User: Here are an ester cyclase from a Bacteroidota bacterium, possibly just one domain of it, and a nanobody designed against it.

Target: MNKNEELVRNVFKVWETGNTEEIEQYTDSNFMEHTPDPAFKSDKKGIEYVKDLISTYREAFSNLKVDIKQVITNENKAVVYSTFKGKHTGMLNDIPPTNKEVSFDNIDIMEINNGKISGHWGIADNLNLMMQIGVLTEAELHPH

Starting design: EVQLVESGGGLVQAGGSLRLSCVASGISAISDSLAWYRQPPGNERDWVATIKGSKTWYADSVKGRFTVSRDNAKNTLYLQMNSLEPEDTATYYCWDIDKDIWGQGTLVTVSS

Here is the predicted structure of the unmutated complex.
């Protein structure tokens, strides 16, 4: 396992454990989020944005697990394909808890400089998540 | 067997206050994740407030007027409702989210 793959796997362990102070050892002090979640409002930047995001997801989902399916690396980037799994027992932004089991895919692109993550782009399958927790139905997706 | 029993509902004039209680019976403690919902007459059940650990969340329509709290020693969830409006008229239900158990409801009527 190369150093960049080990780094990103360690980051996702923080999502599973909730020990958000550990993110500081994996993340550059000048970290930049390039694709902020439009539904997740935070006035924090850099590492503190990452900690806030992790805490928000762990409050929304109990028993959060990250099933890493692929990791593709080069000398300064890692791409991670993963599935997040848990139970919707807390607030997810403005969405009240539904007690539904969730399983939704994510793609994350991480820029790596000097053995630390310096940038992130990400896409999550929010449509599938919203259908699983009952916010959207198939009928609402096909209005005719 | 665990049951949730709401109390504290009744008739109140607009601008008034009520405090609802939801008491868990049996040997089990109330869970970490709890909520209040309400069902206005002839309508669907709407979310009111959630408490998980030390954090609370509120629907926009009640924010600043309602306060959810709990007393774990008494197995009780509370909803303090201030500045009540006729639109708050509903049957109020508590929900133990982790156990997926609902109470039977308590009626709140707010007159103008």
């Amino acid at each position: 396992m190369n150093k960049n793959e080990e780094l990103v796997r360690n980051v996702f362990k923080v999502w599973e454990t909730g020990n958000t102070e550990e993110i500081e050892q994996y993340t550059d002090s000048n970290f930049m989020e390039h694709t902020p979640d439009p539904a997740f409002k935070s006035d924090k930047k850099g590492i503190e944005y990452v900690k806030d995001l992790i805490s928000t997801y762990r409050e929304a989902f109990s028993n959060l697990k990250v099933d890493i399916k692929q990791v593709i690396t080069n000398e300064n980037k890692a791409v991670v394909y993963s599935t997040f799994k848990g139970k919707h027992t807390g607030m997810l932004n403005d969405i009240p808890p539904t007690n539904k089991e969730v399983s939704f895919d994510n793609i994350d692109i991480m820029e790596i400089n000097n053995g630390k993550i310096s940038g992130h782009w990400g896409i999550a399958d929010n449509l599938n998540l919203m259908m699983q927790i009952g916010v959207l139905t198939e009928a609402e997706l096909h209005p005719h | 067997e665990v049951q949730l029993v709401e109390s504290g509902g009744g008739l109140v004039q607009a601008g008034g206050s009520l405090r609802l209680s939801c008491v868990a019976s049996g040997i089990s403690a109330i869970s970490d994740s709890l909520a209040w919902y309400r069902q206005p007459p002839g309508n669907e059940r709407d979310w009111v407030a959630t408490i998980k650990g030390s954090k609370t969340w509120y629907a926009d329509s009640v924010k600043g007027r309602f306060t959810v709290s709990r007393d774990n020693a008494k197995n009780t969830l509370y909803l303090q409702m201030n500045s009540l409006e006729p639109e708050d008229t509903a049957t109020y239900y508590c929900w133990d989210i982790d156990k997926d158990i609902w109470g039977q409801g308590t009626l709140v009527t707010v007159s103008s």

How does the nanobody sit?

Expert: Every structure and binding effect described here is a computed prediction, not a measurement. Numbering runs sequentially along each chain, without an antibody scheme.

The nanobody covers a patch made mostly of loops. Its framework Trp47 rests on target Met91 and Pro96. In CDR2, Thr50 touches target Pro97 and Trp57 touches Met91, while Lys52 hydrogen-bonds to the backbone of target Glu59 and Lys55 forms a salt bridge with that glutamate. Ser33 in CDR1 hydrogen-bonds to the backbone of target Thr89. In CDR3, Trp95 lies against target Pro97, Thr98 and Asn99, and Ile97 against Thr89, Pro97 and Asn99.

User: What does Thr50Gln do to the nanobody?

Expert: The model rates this variant less likely to bind. Threonine touches target Pro97, but glutamine yields no reliable pose. A longer polar side chain may be unwelcome beside proline's nonpolar ring.

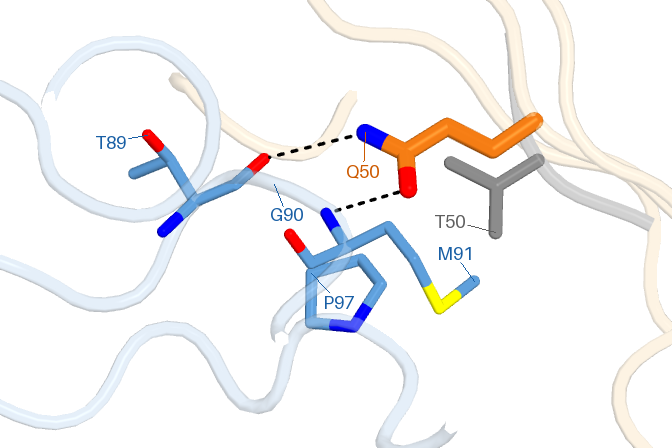
Thr50Gln near target Thr89, Gly90, Met91 and Pro97, with the old side chain gray, the new one orange and target residues blue. The close-ups each come from a single predicted structure, whose polar contacts are dashed; the text goes by what most predictions agree on, which may be fewer bonds.

User: And Thr50Leu?

Expert: It is more likely to bind, by the model, and becomes the current lead. Leucine keeps the contact with target Pro97 and also reaches Gly90 and Met91. Replacing a hydroxyl-bearing side chain with hydrocarbon plausibly suits this greasy surface.

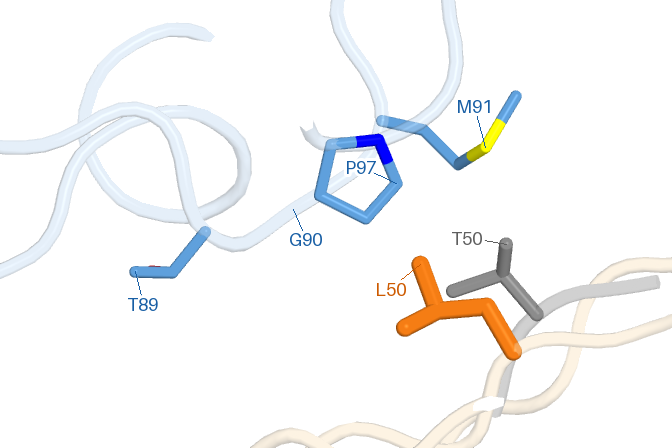
Thr50Leu near target Gly90, Met91 and Pro97.

User: How does Trp57Ile compare with that lead?

Expert: Binding is predicted to be far less likely. Tryptophan rests on target Met91, whereas isoleucine leaves the placement uncertain. Both are hydrophobic, so the methionine may need the broad aromatic face.

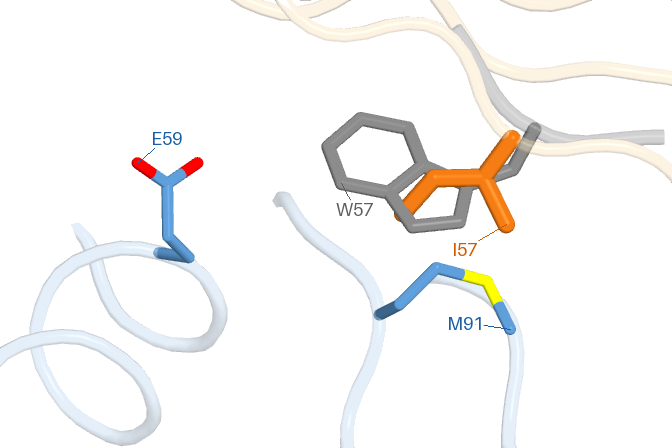
Trp57Ile near target Glu59 and Met91.

User: What about Asp100Asn, in CDR3?

Expert: This variant is far less likely to bind, by the model. Aspartate only grazes target Asn99, yet the similarly shaped, uncharged asparagine gives no dependable pose. So faint a contact does not explain the loss.

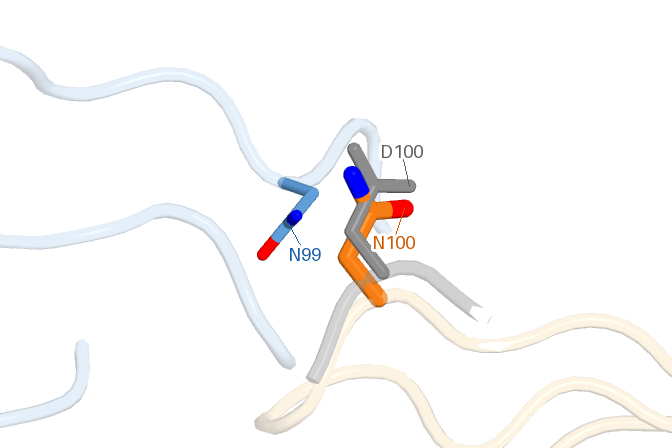
Asp100Asn beside target Asn99.

User: And Asp100Gly?

Expert: The model again finds binding far less likely. Glycine removes the side chain that brushes target Asn99, and no convincing pose emerges. The aspartate might help shape CDR3, though that is an inference.

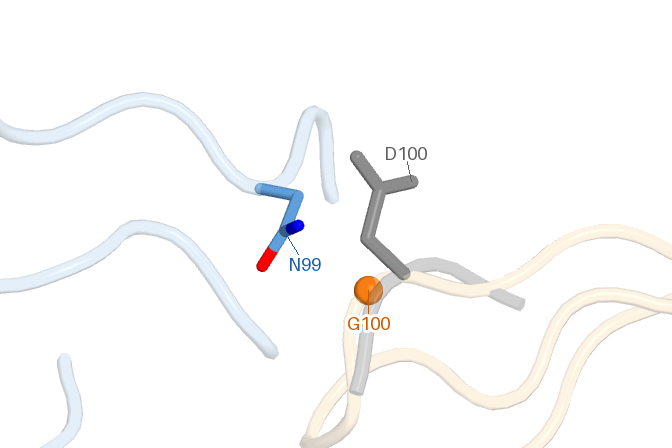
Asp100Gly beside target Asn99.

User: What happens with Ser33Thr?

Expert: Predicted binding becomes less likely. Serine hydrogen-bonds to the backbone of target Thr89, while threonine makes only faint contact there. Its extra methyl group may be hard to accommodate.

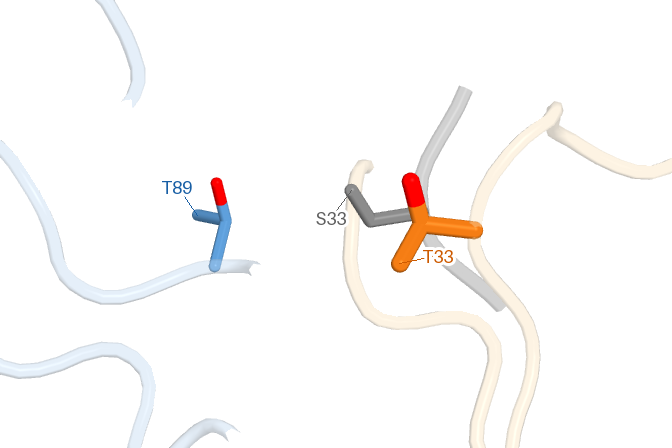
Ser33Thr beside target Thr89.

User: How does Ile97Val fare?

Expert: It is more likely to bind, by the model, and joins Leu50 in the current lead. The shorter valine still sits against target Thr89 and Pro97, but loses isoleucine's packing and backbone hydrogen bond with Asn99. The contacts alone do not account for the gain.

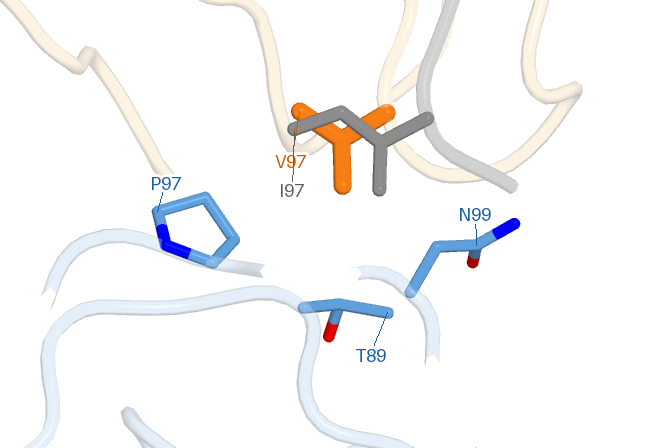
Ile97Val near target Thr89, Pro97 and Asn99.

User: What does Lys52Tyr do?

Expert: It makes binding less likely in the model. In the current lead, lysine hydrogen-bonds to target Thr89 and the Glu59 backbone. Tyrosine still leans on Glu59 but forms neither bond, suggesting that a flexible chain tipped with an amine fits better.

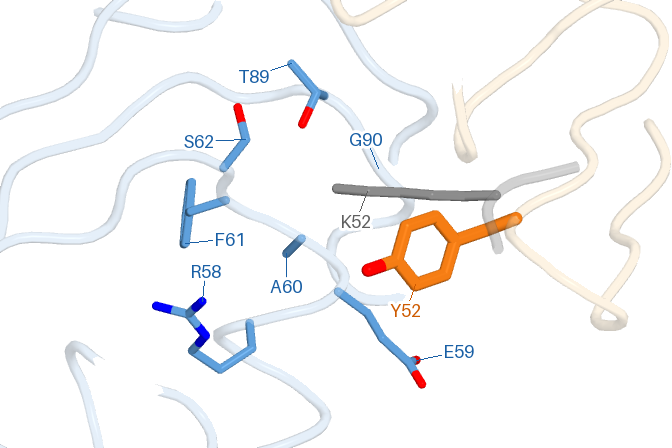
Lys52Tyr near target Glu59, Ser62 and Thr89.

User: And Asp100Phe?

Expert: The variant comes out far less likely to bind, by the model. Phenylalanine lies against target Asn99, as aspartate does in this lead. Binder Lys52 even gains a hydrogen bond to target Ser62, and binder Val97 a backbone one to Asn99. Added contacts are no guarantee, and these leave the loss unexplained.

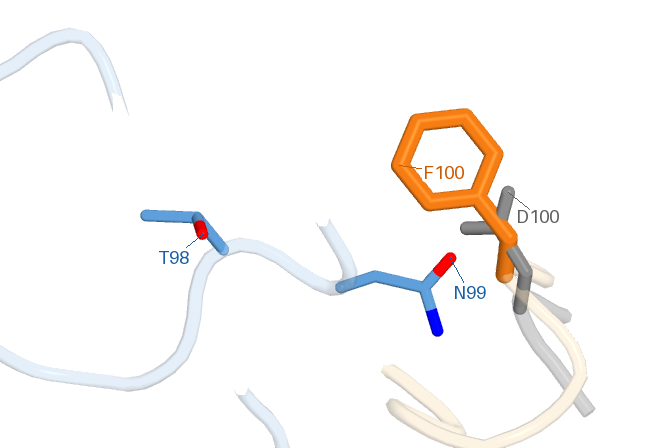
Asp100Phe near target Thr98 and Asn99.

User: What about Asp98His?

Expert: The model considers it less likely to bind. Aspartate skims target Ser62, Lys87, Thr89 and Asn99. Histidine settles against Thr89, and binder Lys52 loses its hydrogen bond to that residue. The ring may disturb that bond, and removing a negative charge near target Lys87 could also matter.

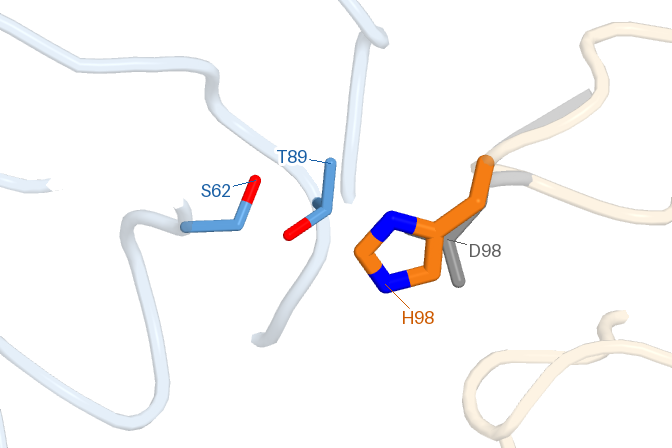
Asp98His near target Ser62 and Thr89.

User: How does Leu50Val compare?

Expert: Binding is more likely, by the model, so the current lead now carries Val50 and Val97. Valine gives up leucine's contact with target Gly90 but keeps Met91 and Pro97. It resembles the original threonine with a methyl replacing the hydroxyl, which suggests this spot favors a compact, nonpolar side chain.

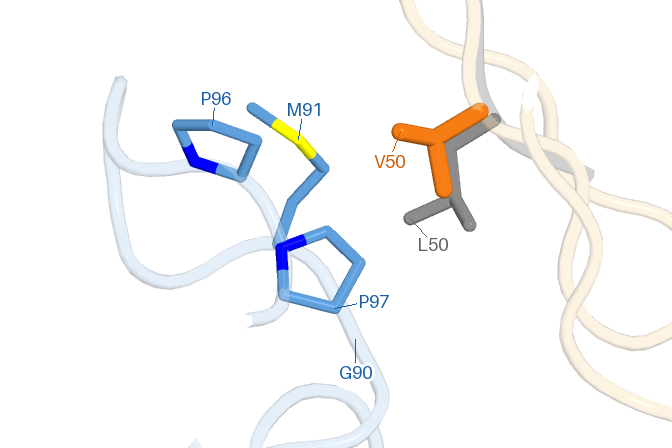
Leu50Val near target Gly90, Met91, Pro96 and Pro97.

User: And Ala29Ser, in CDR1?

Expert: The predicted likelihood of binding is about the same. Neither side chain makes lasting contact with the target, so the added hydroxyl has no steady partner there. Ala29 stays.

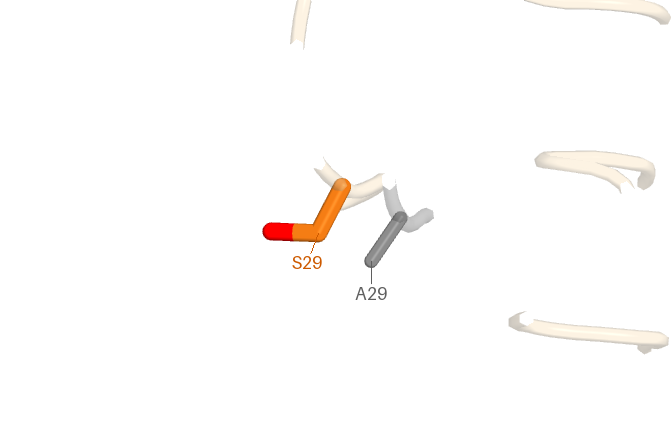
Ala29Ser, with no target residue close enough to draw.

User: What happens with Ser33Leu?

Expert: It is far less likely to bind, by the model. Leucine touches target Thr89 and Pro97 but has no hydroxyl for serine's bond to the Thr89 backbone. Binder Val50 also loses target Met91, Lys52 its bond to the Glu59 backbone, and Lys55 its packing against Glu59. The bulk seems to shift the nanobody.

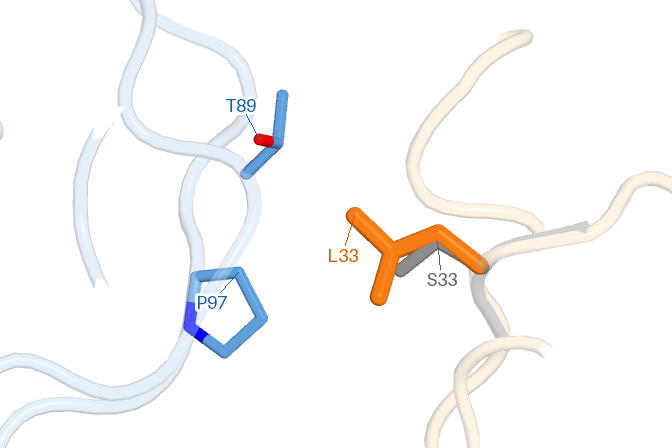
Ser33Leu near target Thr89 and Pro97, with the old binder laid onto the new pose.

User: What about Thr56Ile?

Expert: The model finds it about as likely to bind as the current lead. Although this position is in CDR2, neither threonine nor isoleucine consistently touches the target. The substitution is not kept.

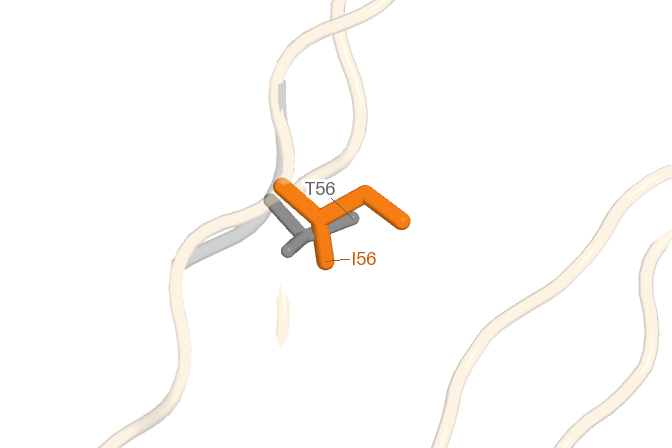
Thr56Ile, with no target residue close enough to draw.

User: How does Ser33Thr fare on the current lead?

Expert: Here the prediction is that it is far less likely to bind. Threonine retains the hydrogen bond to the target Thr89 backbone this time, but loses serine's packing against that residue. A hydroxyl alone appears insufficient, and small size probably matters too.

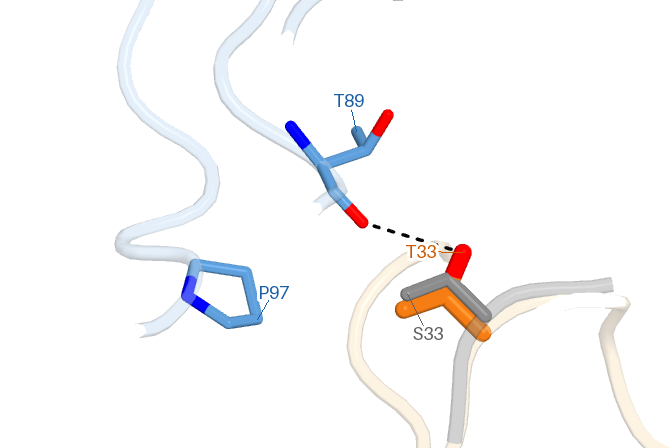
Ser33Thr near target Thr89 and Pro97.

User: And Lys99Arg?

Expert: Modelled binding is essentially unchanged. Both side chains are positively charged, and neither engages the target steadily. The lead keeps Lys99.

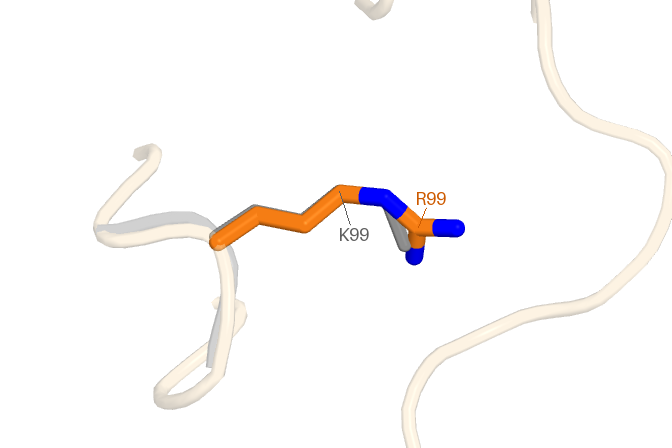
Lys99Arg, with no target residue close enough to draw.

User: What does Asp100Ser do?

Expert: The model makes binding far less likely. Serine brushes target Asn99 just as aspartate does, so the contacts offer no explanation. Asparagine, glycine, phenylalanine and serine all lack the carboxylate, which hints that its charge or a role in shaping the loop matters.

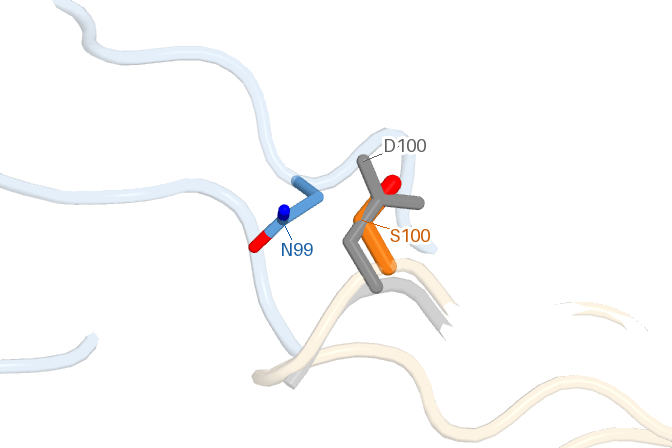
Asp100Ser beside target Asn99.

User: And Lys52Trp?

Expert: This variant is far less likely to bind, by the model. Lysine rests on target Thr89 and hydrogen-bonds to it and to the Glu59 backbone, while tryptophan gives no trustworthy pose. As with tyrosine, a rigid, uncharged ring seems a poor substitute.

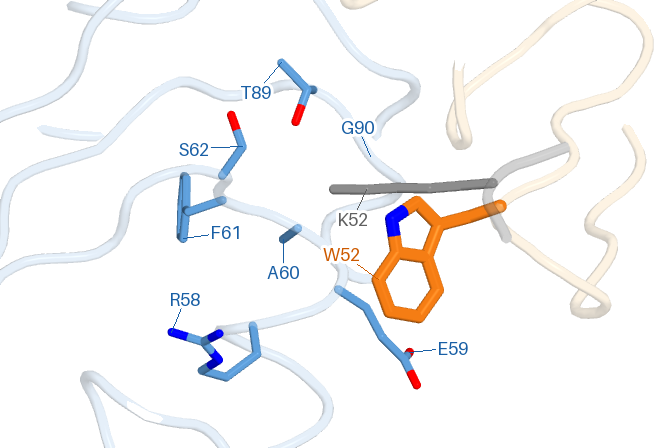
Lys52Trp near target Glu59, Ser62 and Thr89.

User: Which design is best overall?

Expert: The one carrying Thr50Val, reached by way of leucine, and Ile97Val. By the model it is far more likely to bind than the starting design, and its interface is predicted with confidence.

Final design: EVQLVESGGGLVQAGGSLRLSCVASGISAISDSLAWYRQPPGNERDWVAVIKGSKTWYADSVKGRFTVSRDNAKNTLYLQMNSLEPEDTATYYCWDVDKDIWGQGTLVTVSS

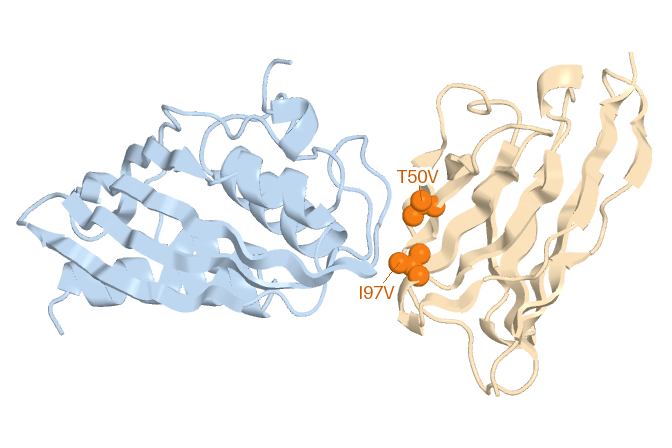
The whole final complex, with the target pale blue, the binder pale orange and side chains that differ from the start as orange spheres.

User: What does this target want from a binder?

Expert: The predictions favor nonpolar cover for target Met91, Pro96 and Pro97, with compact valines at binder positions 50 and 97 and a large aromatic residue at 57. Binder Trp47 and Trp95 complete that cover, though neither is varied here.

Around it, they favor a small serine at binder position 33 for the target Thr89 backbone, and Lys52 to link target Thr89 and Glu59. Binder Lys55, also untested, supplies the salt bridge to Glu59. Aspartate is preferred at binder position 98 and especially at 100, despite their light contacts.

In the binder, the predictions argue against glutamine at 50, isoleucine at 57, extra bulk at 33, aromatic rings at 52 and losing either aspartate. The substitutions at 29, 56 and 99, which make no steady contact with the target, bring little predicted change.